A binder for this site on a DUF551 domain-containing protein from Pseudomonadota has to cover a patch of aliphatic side chains, spread over strands and loops, while accommodating the amides and the carboxylate that lie among them. The binder considered here is a helical minibinder of 93 residues. All structures and effects of mutations come from computation, and none has been measured experimentally.

Target sequence: MVSGVDPVSEWQPFSTAPKNGEEILACKAGSEEVVELISWNPILQAWLDRNAEPYHGATHWLPIPPTPKH

Starting binder sequence: SLLIHSREDLTEFFLDMDEGKASLSQLSPDSLAFYNAALRVFERAVVEVIEEVGPNISKKERRRRLREKLRRKLALFAPKIDSYIADMIARAQ

Structure prediction before any mutation:
Amino acid sequence: MVSGVDPVSEWQPFSTAPKNGEEILACKAGSEEVVELISWNPILQAWLDRNAEPYHGATHWLPIPPTPKH
Amino acid sequence: SLLIHSREDLTEFFLDMDEGKASLSQLSPDSLAFYNAALRVFERAVVEVIEEVGPNISKKERRRRLREKLRRKLALFAPKIDSYIADMIARAQ
């Protein structure tokens, strides 16, 4: 039996992105722009990047992979 | 407890915090939650001012620059912030 299930190995549609305040990876399909780290702010009702700027137009997301245990 | 009634109140409270003239214990629970939600915006504004003009400016000049920058940054969220404040005030009735 292979070791544990990889939680996500492919980009997910942004409609499924968690609005729980945890950071996620986000991108805009067809864009040459860098993947961004964003999180949902429920009071501001916006996705914020690490510069605290609103992030718009995401099409897909991934969870941030856990750090290696060793 | 202090209830924040506007984006300008939020800004002035942060500026007082930045100068050591205020304490989070002064805020109502709802106002504290609002302050904490905006904290990353405040912290980013401080970094930008330091990058633009350096850390060695007068307190007066620092306050002036931060106020203007926060006004612009919070305006990016204005409809949501204003709605949140209105709801917060209504809950305090």
């Amino acid at each position: 039996m292979v070791s544990g299930v990889d939680p996500v190995s492919e980009w997910q549609p942004f409609s499924t992105a968690p609005k729980n305040g945890e950071e996620i990876l986000a991108c805009k399909a067809g864009s040459e722009e860098v993947v961004e780290l964003i999180s949902w702010n429920p009071i501001l009702q916006a996705w914020l990047d690490r510069n605290a700027e609103p992030y718009h137009g995401a099409t897909h997301w991934l969870p941030i992979p856990p750090t290696p245990k060793h | 407890s202090l209830l924040i009634h506007s984006r300008e109140d939020l800004t002035e409270f942060f500026l007082d915090m930045d100068e050591g003239k205020a304490s989070l214990s002064q805020l109502s629970p709802d106002s504290l939650a609002f302050y904490n939600a905006a904290l990353r915006v405040f912290e980013r504004a401080v970094v930008e001012v330091i990058e633009e003009v350096g850390p060695n400016i007068s307190k007066k000049e620092r306050r002036r620059r931060l106020r203007e920058k926060l006004r612009r940054k919070l305006a990016l969220f204005a409809p949501k912030i204003d709605s949140y404040i209105a709801d917060m005030i209504a809950r305090a009735q």

The starting design meets the target with its second and third helices. Binder residues Phe34, Ala37 and Tyr84 gather around target Ile43, and Ala37 also makes a backbone hydrogen bond with target Asn41. Binder Phe77 lies across target Leu44, Ala46, Leu48 and Pro54. Nearby, binder Leu76 rests on target Pro54, Ile81 on target Leu44, and Lys80 on target Leu44 and Gln45. On the polar side, binder Arg44 lies against target Asn51, while target Glu53 forms a salt bridge with binder Lys73 and sits close to the like charge of binder Glu48. Each mutant is made from, and compared with, the best design so far, termed the incumbent.

According to the model, Phe34Asp likely diminishes binding. The phenylalanine on helix 2 rests against target Ile43, whereas the aspartate mutant cannot be placed reliably on the target. A carboxylate is presumably a poor neighbor for an aliphatic side chain, which offers nothing to replace the water that the charge would shed.

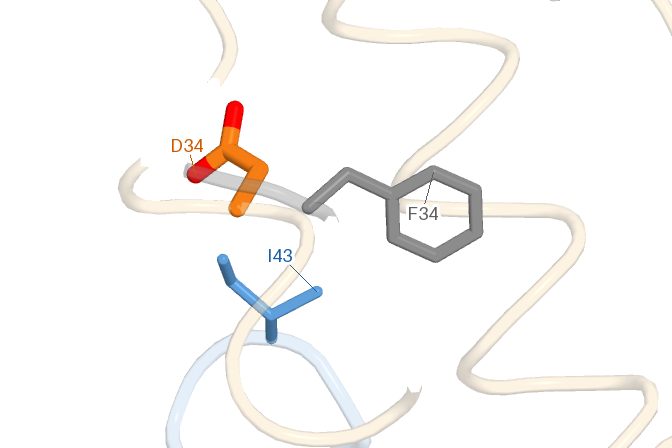
Phe34Asp is overlaid on the earlier design's pose beside target Ile43, with the old side chain in gray, the new one in orange and the target residue in blue. Dashes in these pictures mark polar contacts in a single prediction; a bond that most other predictions lack is treated as absent in the text.

For Phe77Lys, the predicted effect on binding is unfavorable. The original ring on helix 3 spans target Leu44, Ala46, Leu48 and Pro54, and with lysine no dependable binding mode emerges. A narrow, flexible chain ending in a charge probably cannot cover this nonpolar surface as a flat ring does.

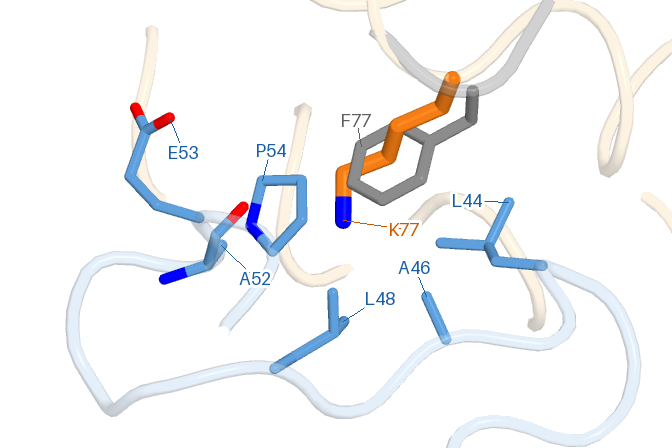
Phe77Lys is overlaid on the earlier design's pose, with target Leu44, Ala46, Leu48, Ala52, Glu53 and Pro54.

The sequence containing Arg44Leu and Phe77Tyr is predicted to bind more loosely. It replaces the arginine lying against target Asn51 and adds a hydroxyl to the ring on the nonpolar patch. The new contacts are uncertain, and either the shorter reach of leucine or the cost of burying a hydroxyl could be responsible.

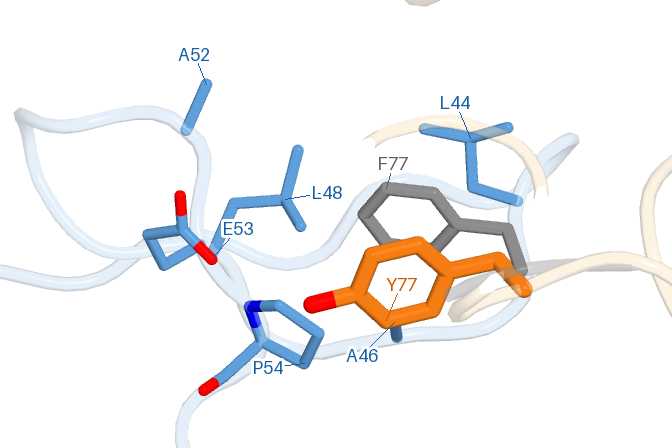
Phe77Tyr is overlaid on the earlier design's pose, with target Leu44, Ala46, Leu48, Ala52, Glu53 and Pro54.

As a result of Phe34Leu, a large amount of predicted affinity is gained. Phenylalanine packs against target Ile43 while leucine only grazes it, so the contacts do not explain the gain. One possibility is that a smaller side chain, still nonpolar unlike aspartate, lets the neighboring residues settle better. This mutant becomes the incumbent.

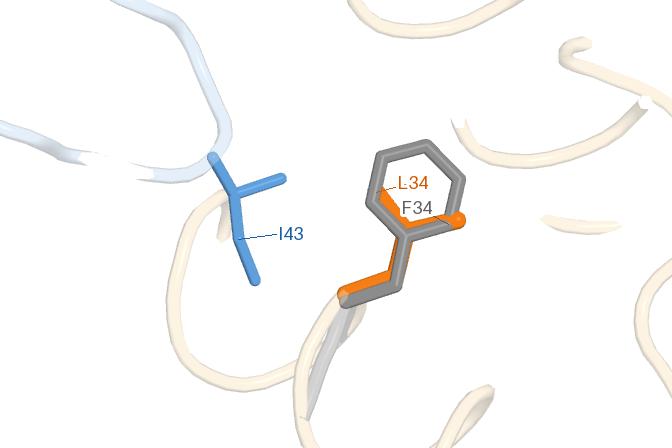
Phe34Leu is shown beside target Ile43.

The mutant with Ala33Pro and Tyr84Val is modelled as a far worse binder than the incumbent. Binder Ala33 only brushes target Ile43, whereas Tyr84 leans firmly on it, and the mutant has no well-defined placement. Valine may be too short to cover the isoleucine, and proline may disturb helix 2, but these effects are not separated.

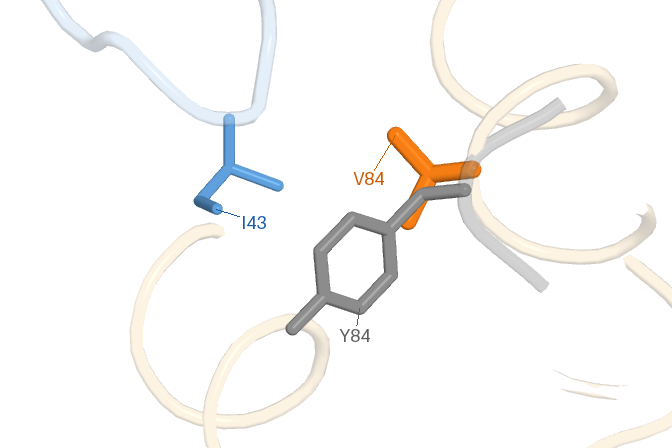
Tyr84Val is shown beside target Ile43.

The model indicates that Phe77Glu likely diminishes binding greatly. Without the ring on target Leu44, Ala46, Leu48 and Pro54, the complex is poorly determined. Together with the lysine mutant, this suggests that the patch accepts neither sign of charge in place of a broad hydrophobic group.

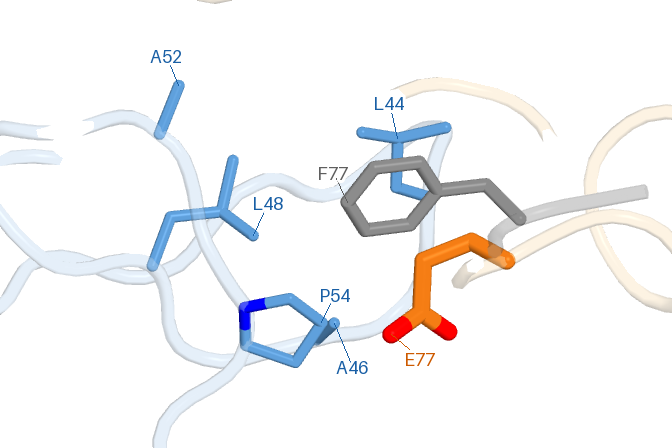
Phe77Glu is shown with target Leu44, Ala46, Leu48, Ala52 and Pro54.

For Arg40Asn with Arg44Ala, the computed effect is unfavorable. In the incumbent, binder Arg44 both packs against target Asn51 and hydrogen-bonds to it, but alanine makes only glancing contact with target Asn51 and Ala52. Binder Arg40 skims target Ser39, Asp49, Arg50 and Ala52, of which asparagine reaches only the last. The lost hold on Asn51 is the more plausible cause, although the paired mutations leave this unproven.

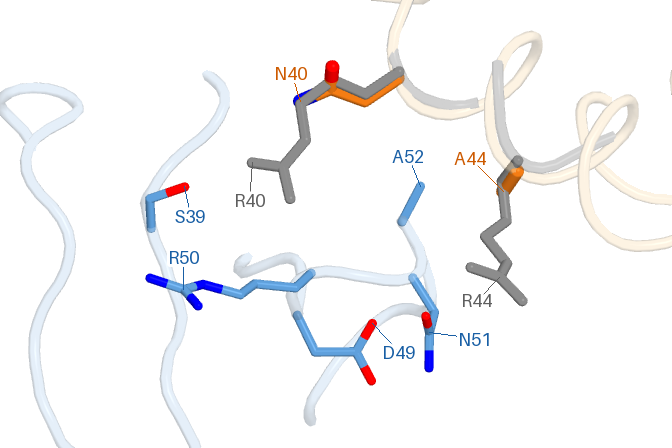
Arg44Ala and Arg40Asn are shown with target Ser39, Asp49, Arg50, Asn51 and Ala52.

The sequence containing Lys73Val and Phe77Ser is expected to bind far more loosely. Binder Lys73 has only marginal contact with target Glu53 in this incumbent, while Phe77 still covers the nonpolar patch. No trustworthy arrangement is found for the mutant. A small, polar serine would leave much of the patch uncovered, though the valine may also contribute.

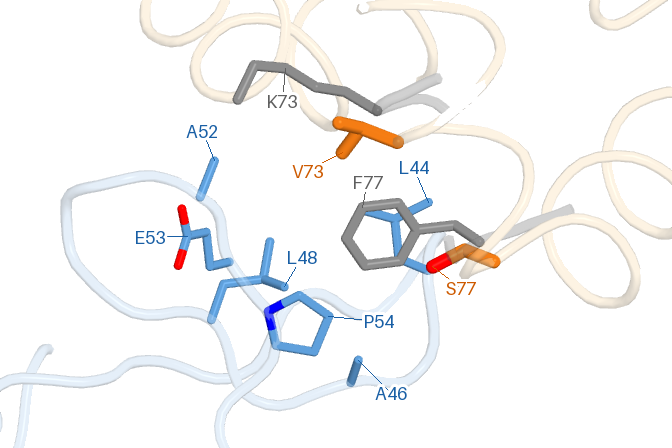
Phe77Ser and Lys73Val are shown with target Leu44, Ala46, Leu48, Ala52, Glu53 and Pro54.

With Arg44Lys and Tyr84Gln, much predicted affinity is lost. The original residues engage target Asn51 and Ile43, respectively, and the contacts of their replacements cannot be assigned with confidence. Lysine keeps the charge but lacks the flat, hydrogen-bonding guanidinium group, and glutamine offers the isoleucine less nonpolar surface than tyrosine. Either change could matter.

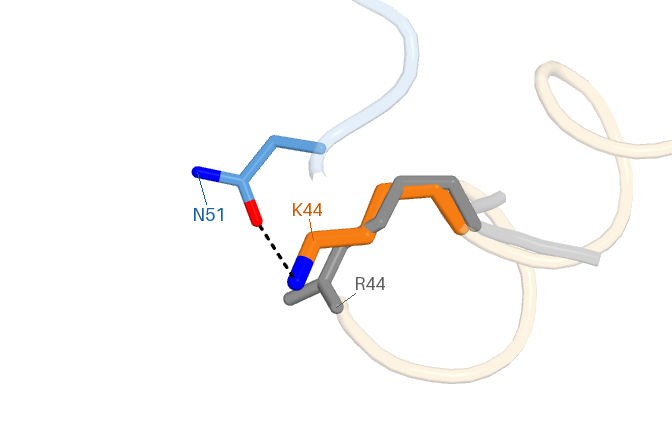
Arg44Lys is shown beside target Asn51.

The Arg44Leu mutant is computed to be a far worse binder than the incumbent. Leucine cannot supply a side-chain hydrogen bond to target Asn51, and the binder's position becomes uncertain. Because this mutation stands alone, it points directly to position 44, where length and polar character appear to serve better than hydrophobic bulk.

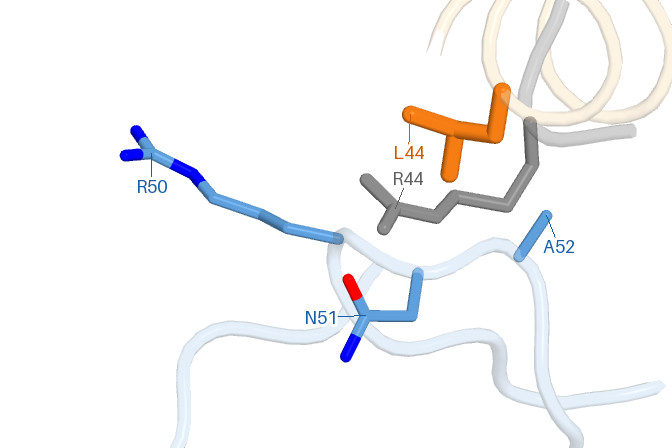
Arg44Leu is shown with target Arg50, Asn51 and Ala52.

According to the model, Arg40Glu with Lys80Phe likely enhances binding. Binder Glu40 settles against target Leu48 and Ala52, where arginine had only light contacts in the area, and Phe80 takes over the lysine's packing on target Leu44 and Gln45. Binder Val41 meanwhile loses its packing on target Ala52. The gain might reflect removal of a positive charge near target Arg50, or a less polar partner for Leu44. Both mutations are carried forward in the new incumbent.

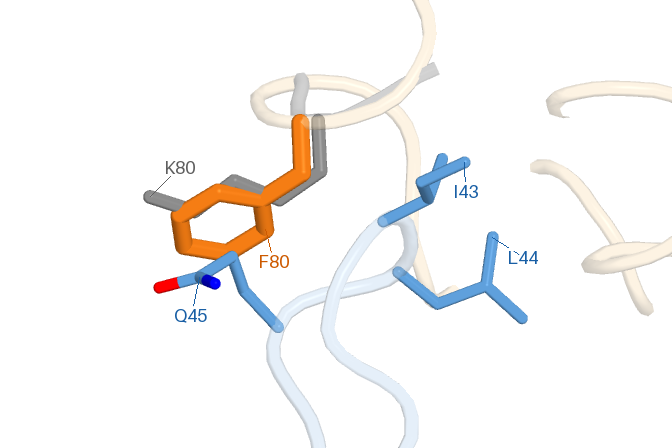
Lys80Phe is shown with target Ile43, Leu44 and Gln45.

For Leu34Phe with Arg44Lys, the predicted effect is strongly unfavorable. The larger ring returns beside target Ile43, the arginine bonded to target Asn51 is replaced, and the model finds no convincing complex. Since leucine has already outperformed phenylalanine at position 34, the loss cannot be assigned to the lysine alone.

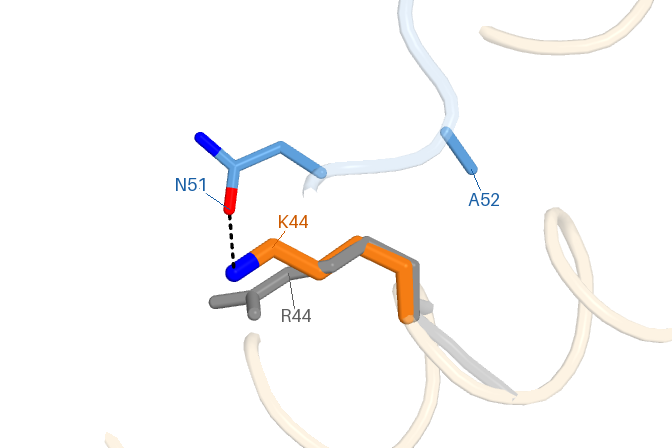
Arg44Lys is shown with target Asn51 and Ala52.

The sequence containing Glu40Pro and Phe80Pro is predicted to bind more tightly. Binder Pro40 gives up the glutamate's packing on target Leu48 and Ala52, retaining only a slight touch on the latter, while Pro80 stays against target Leu44 and Gln45. These contacts do not account for the improvement, and proline usually carries a cost within a helix. A helpful change in local backbone shape is conceivable. This mutant becomes the incumbent, with Leu34 retained.

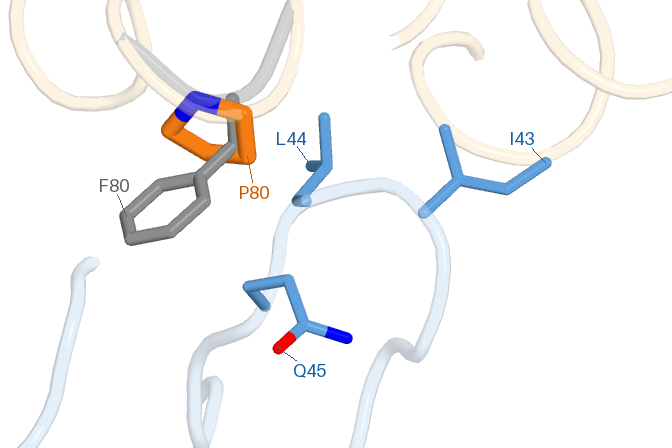
Phe80Pro is shown with target Ile43, Leu44 and Gln45.

As a result of Ser31Glu, predicted affinity is essentially neither gained nor lost. Neither side chain keeps a consistent contact with the target from this helix 2 position, so the added charge probably stays in solvent. The incumbent keeps its serine.

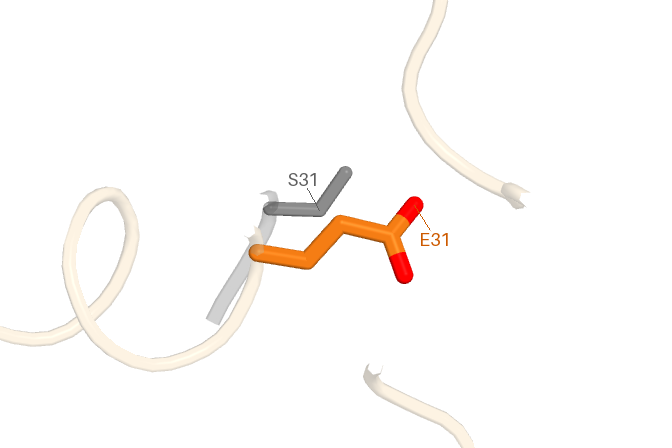
Ser31Glu is shown, with no target residue close enough to be drawn.

The Ala37Ile mutant is modelled as a far worse binder than the incumbent. Alanine sits against target Ile43 and makes the backbone hydrogen bond to target Asn41, whereas the isoleucine mutant has no reliable bound position. Helix 2 approaches the target closely here, and a bulky, β-branched side chain probably does not fit.

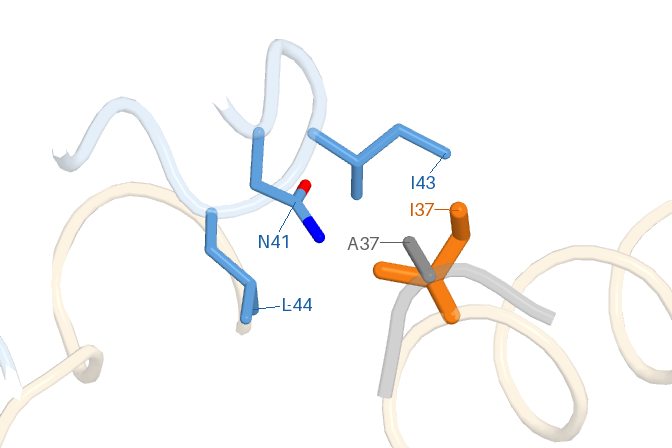
Ala37Ile is shown with target Asn41, Ile43 and Leu44.

The model suggests that Arg44Gln with Leu76Asn likely diminishes binding. Glutamine still lies against target Asn51 but loses the hydrogen bond, and asparagine fails to maintain the leucine's contact with target Pro54. A polar and a nonpolar interaction thus disappear together, and their shares in the loss are unknown.

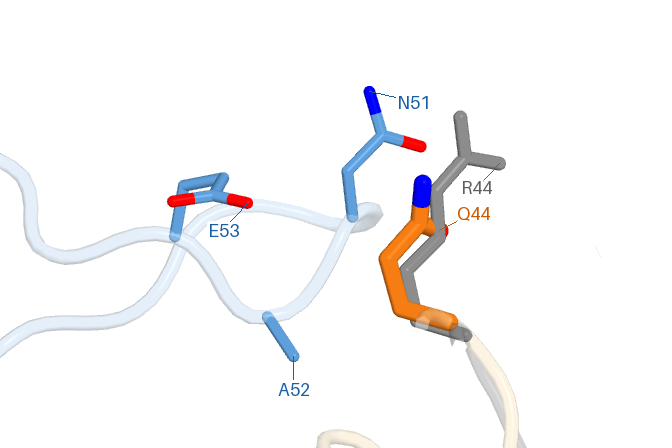
Arg44Gln is shown with target Asn51, Ala52 and Glu53.

For Lys59Arg, no appreciable effect on binding is predicted. The exchange conserves charge at a helix 3 position where neither residue has a lasting contact with the target. It is not carried forward.

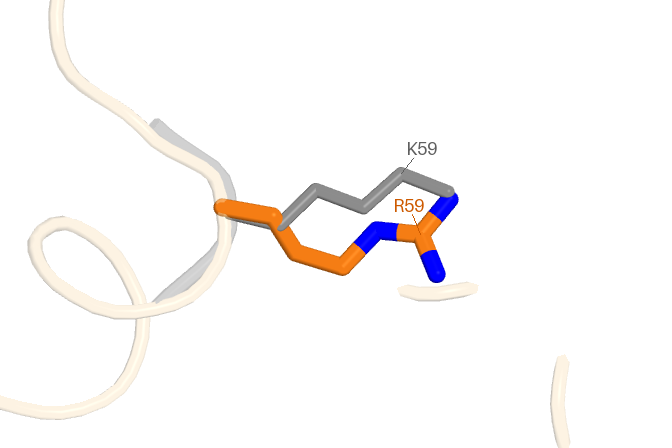
Lys59Arg is shown, with no target residue close enough to be drawn.

The best design overall differs from the start by Phe34Leu, Arg40Pro and Lys80Pro. It is predicted to bind far better than the starting design, and its interface is modelled with confidence.

Final binder sequence: SLLIHSREDLTEFFLDMDEGKASLSQLSPDSLALYNAALPVFERAVVEVIEEVGPNISKKERRRRLREKLRRKLALFAPPIDSYIADMIARAQ

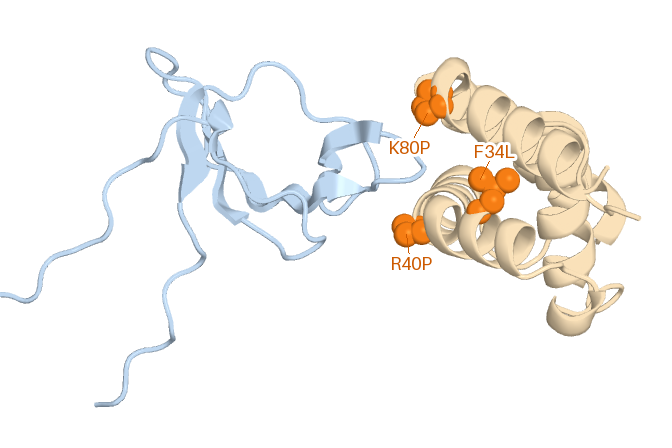
The whole final complex is shown with the target in pale blue, the binder in pale orange and the side chains that differ from the start as orange spheres.

The predictions favor a binder that covers the target's aliphatic patch and holds one polar neighbor alongside it. Binder Phe77 supplies a nonpolar ring over target Leu44, Ala46, Leu48 and Pro54, supported by binder Leu76 and Ile81, while binder Tyr84 covers target Ile43. The case for a leucine at 76 and an aromatic residue at 84 rests on double mutants, and that for Ile81 on its contact alone. At position 44, arginine is favored for its reach and its hydrogen bond to target Asn51. Beside target Ile43, the preference is for modest size, with alanine at binder position 37, where the backbone bonds to target Asn41, and leucine at 34. Prolines at 40 and 80 are favored as a pair, for reasons that remain unclear, and the mutations tried at 31 and 59 make little difference. The predictions argue against charge at 77, aspartate or phenylalanine at 34, branched bulk at 37, and giving up the arginine at 44.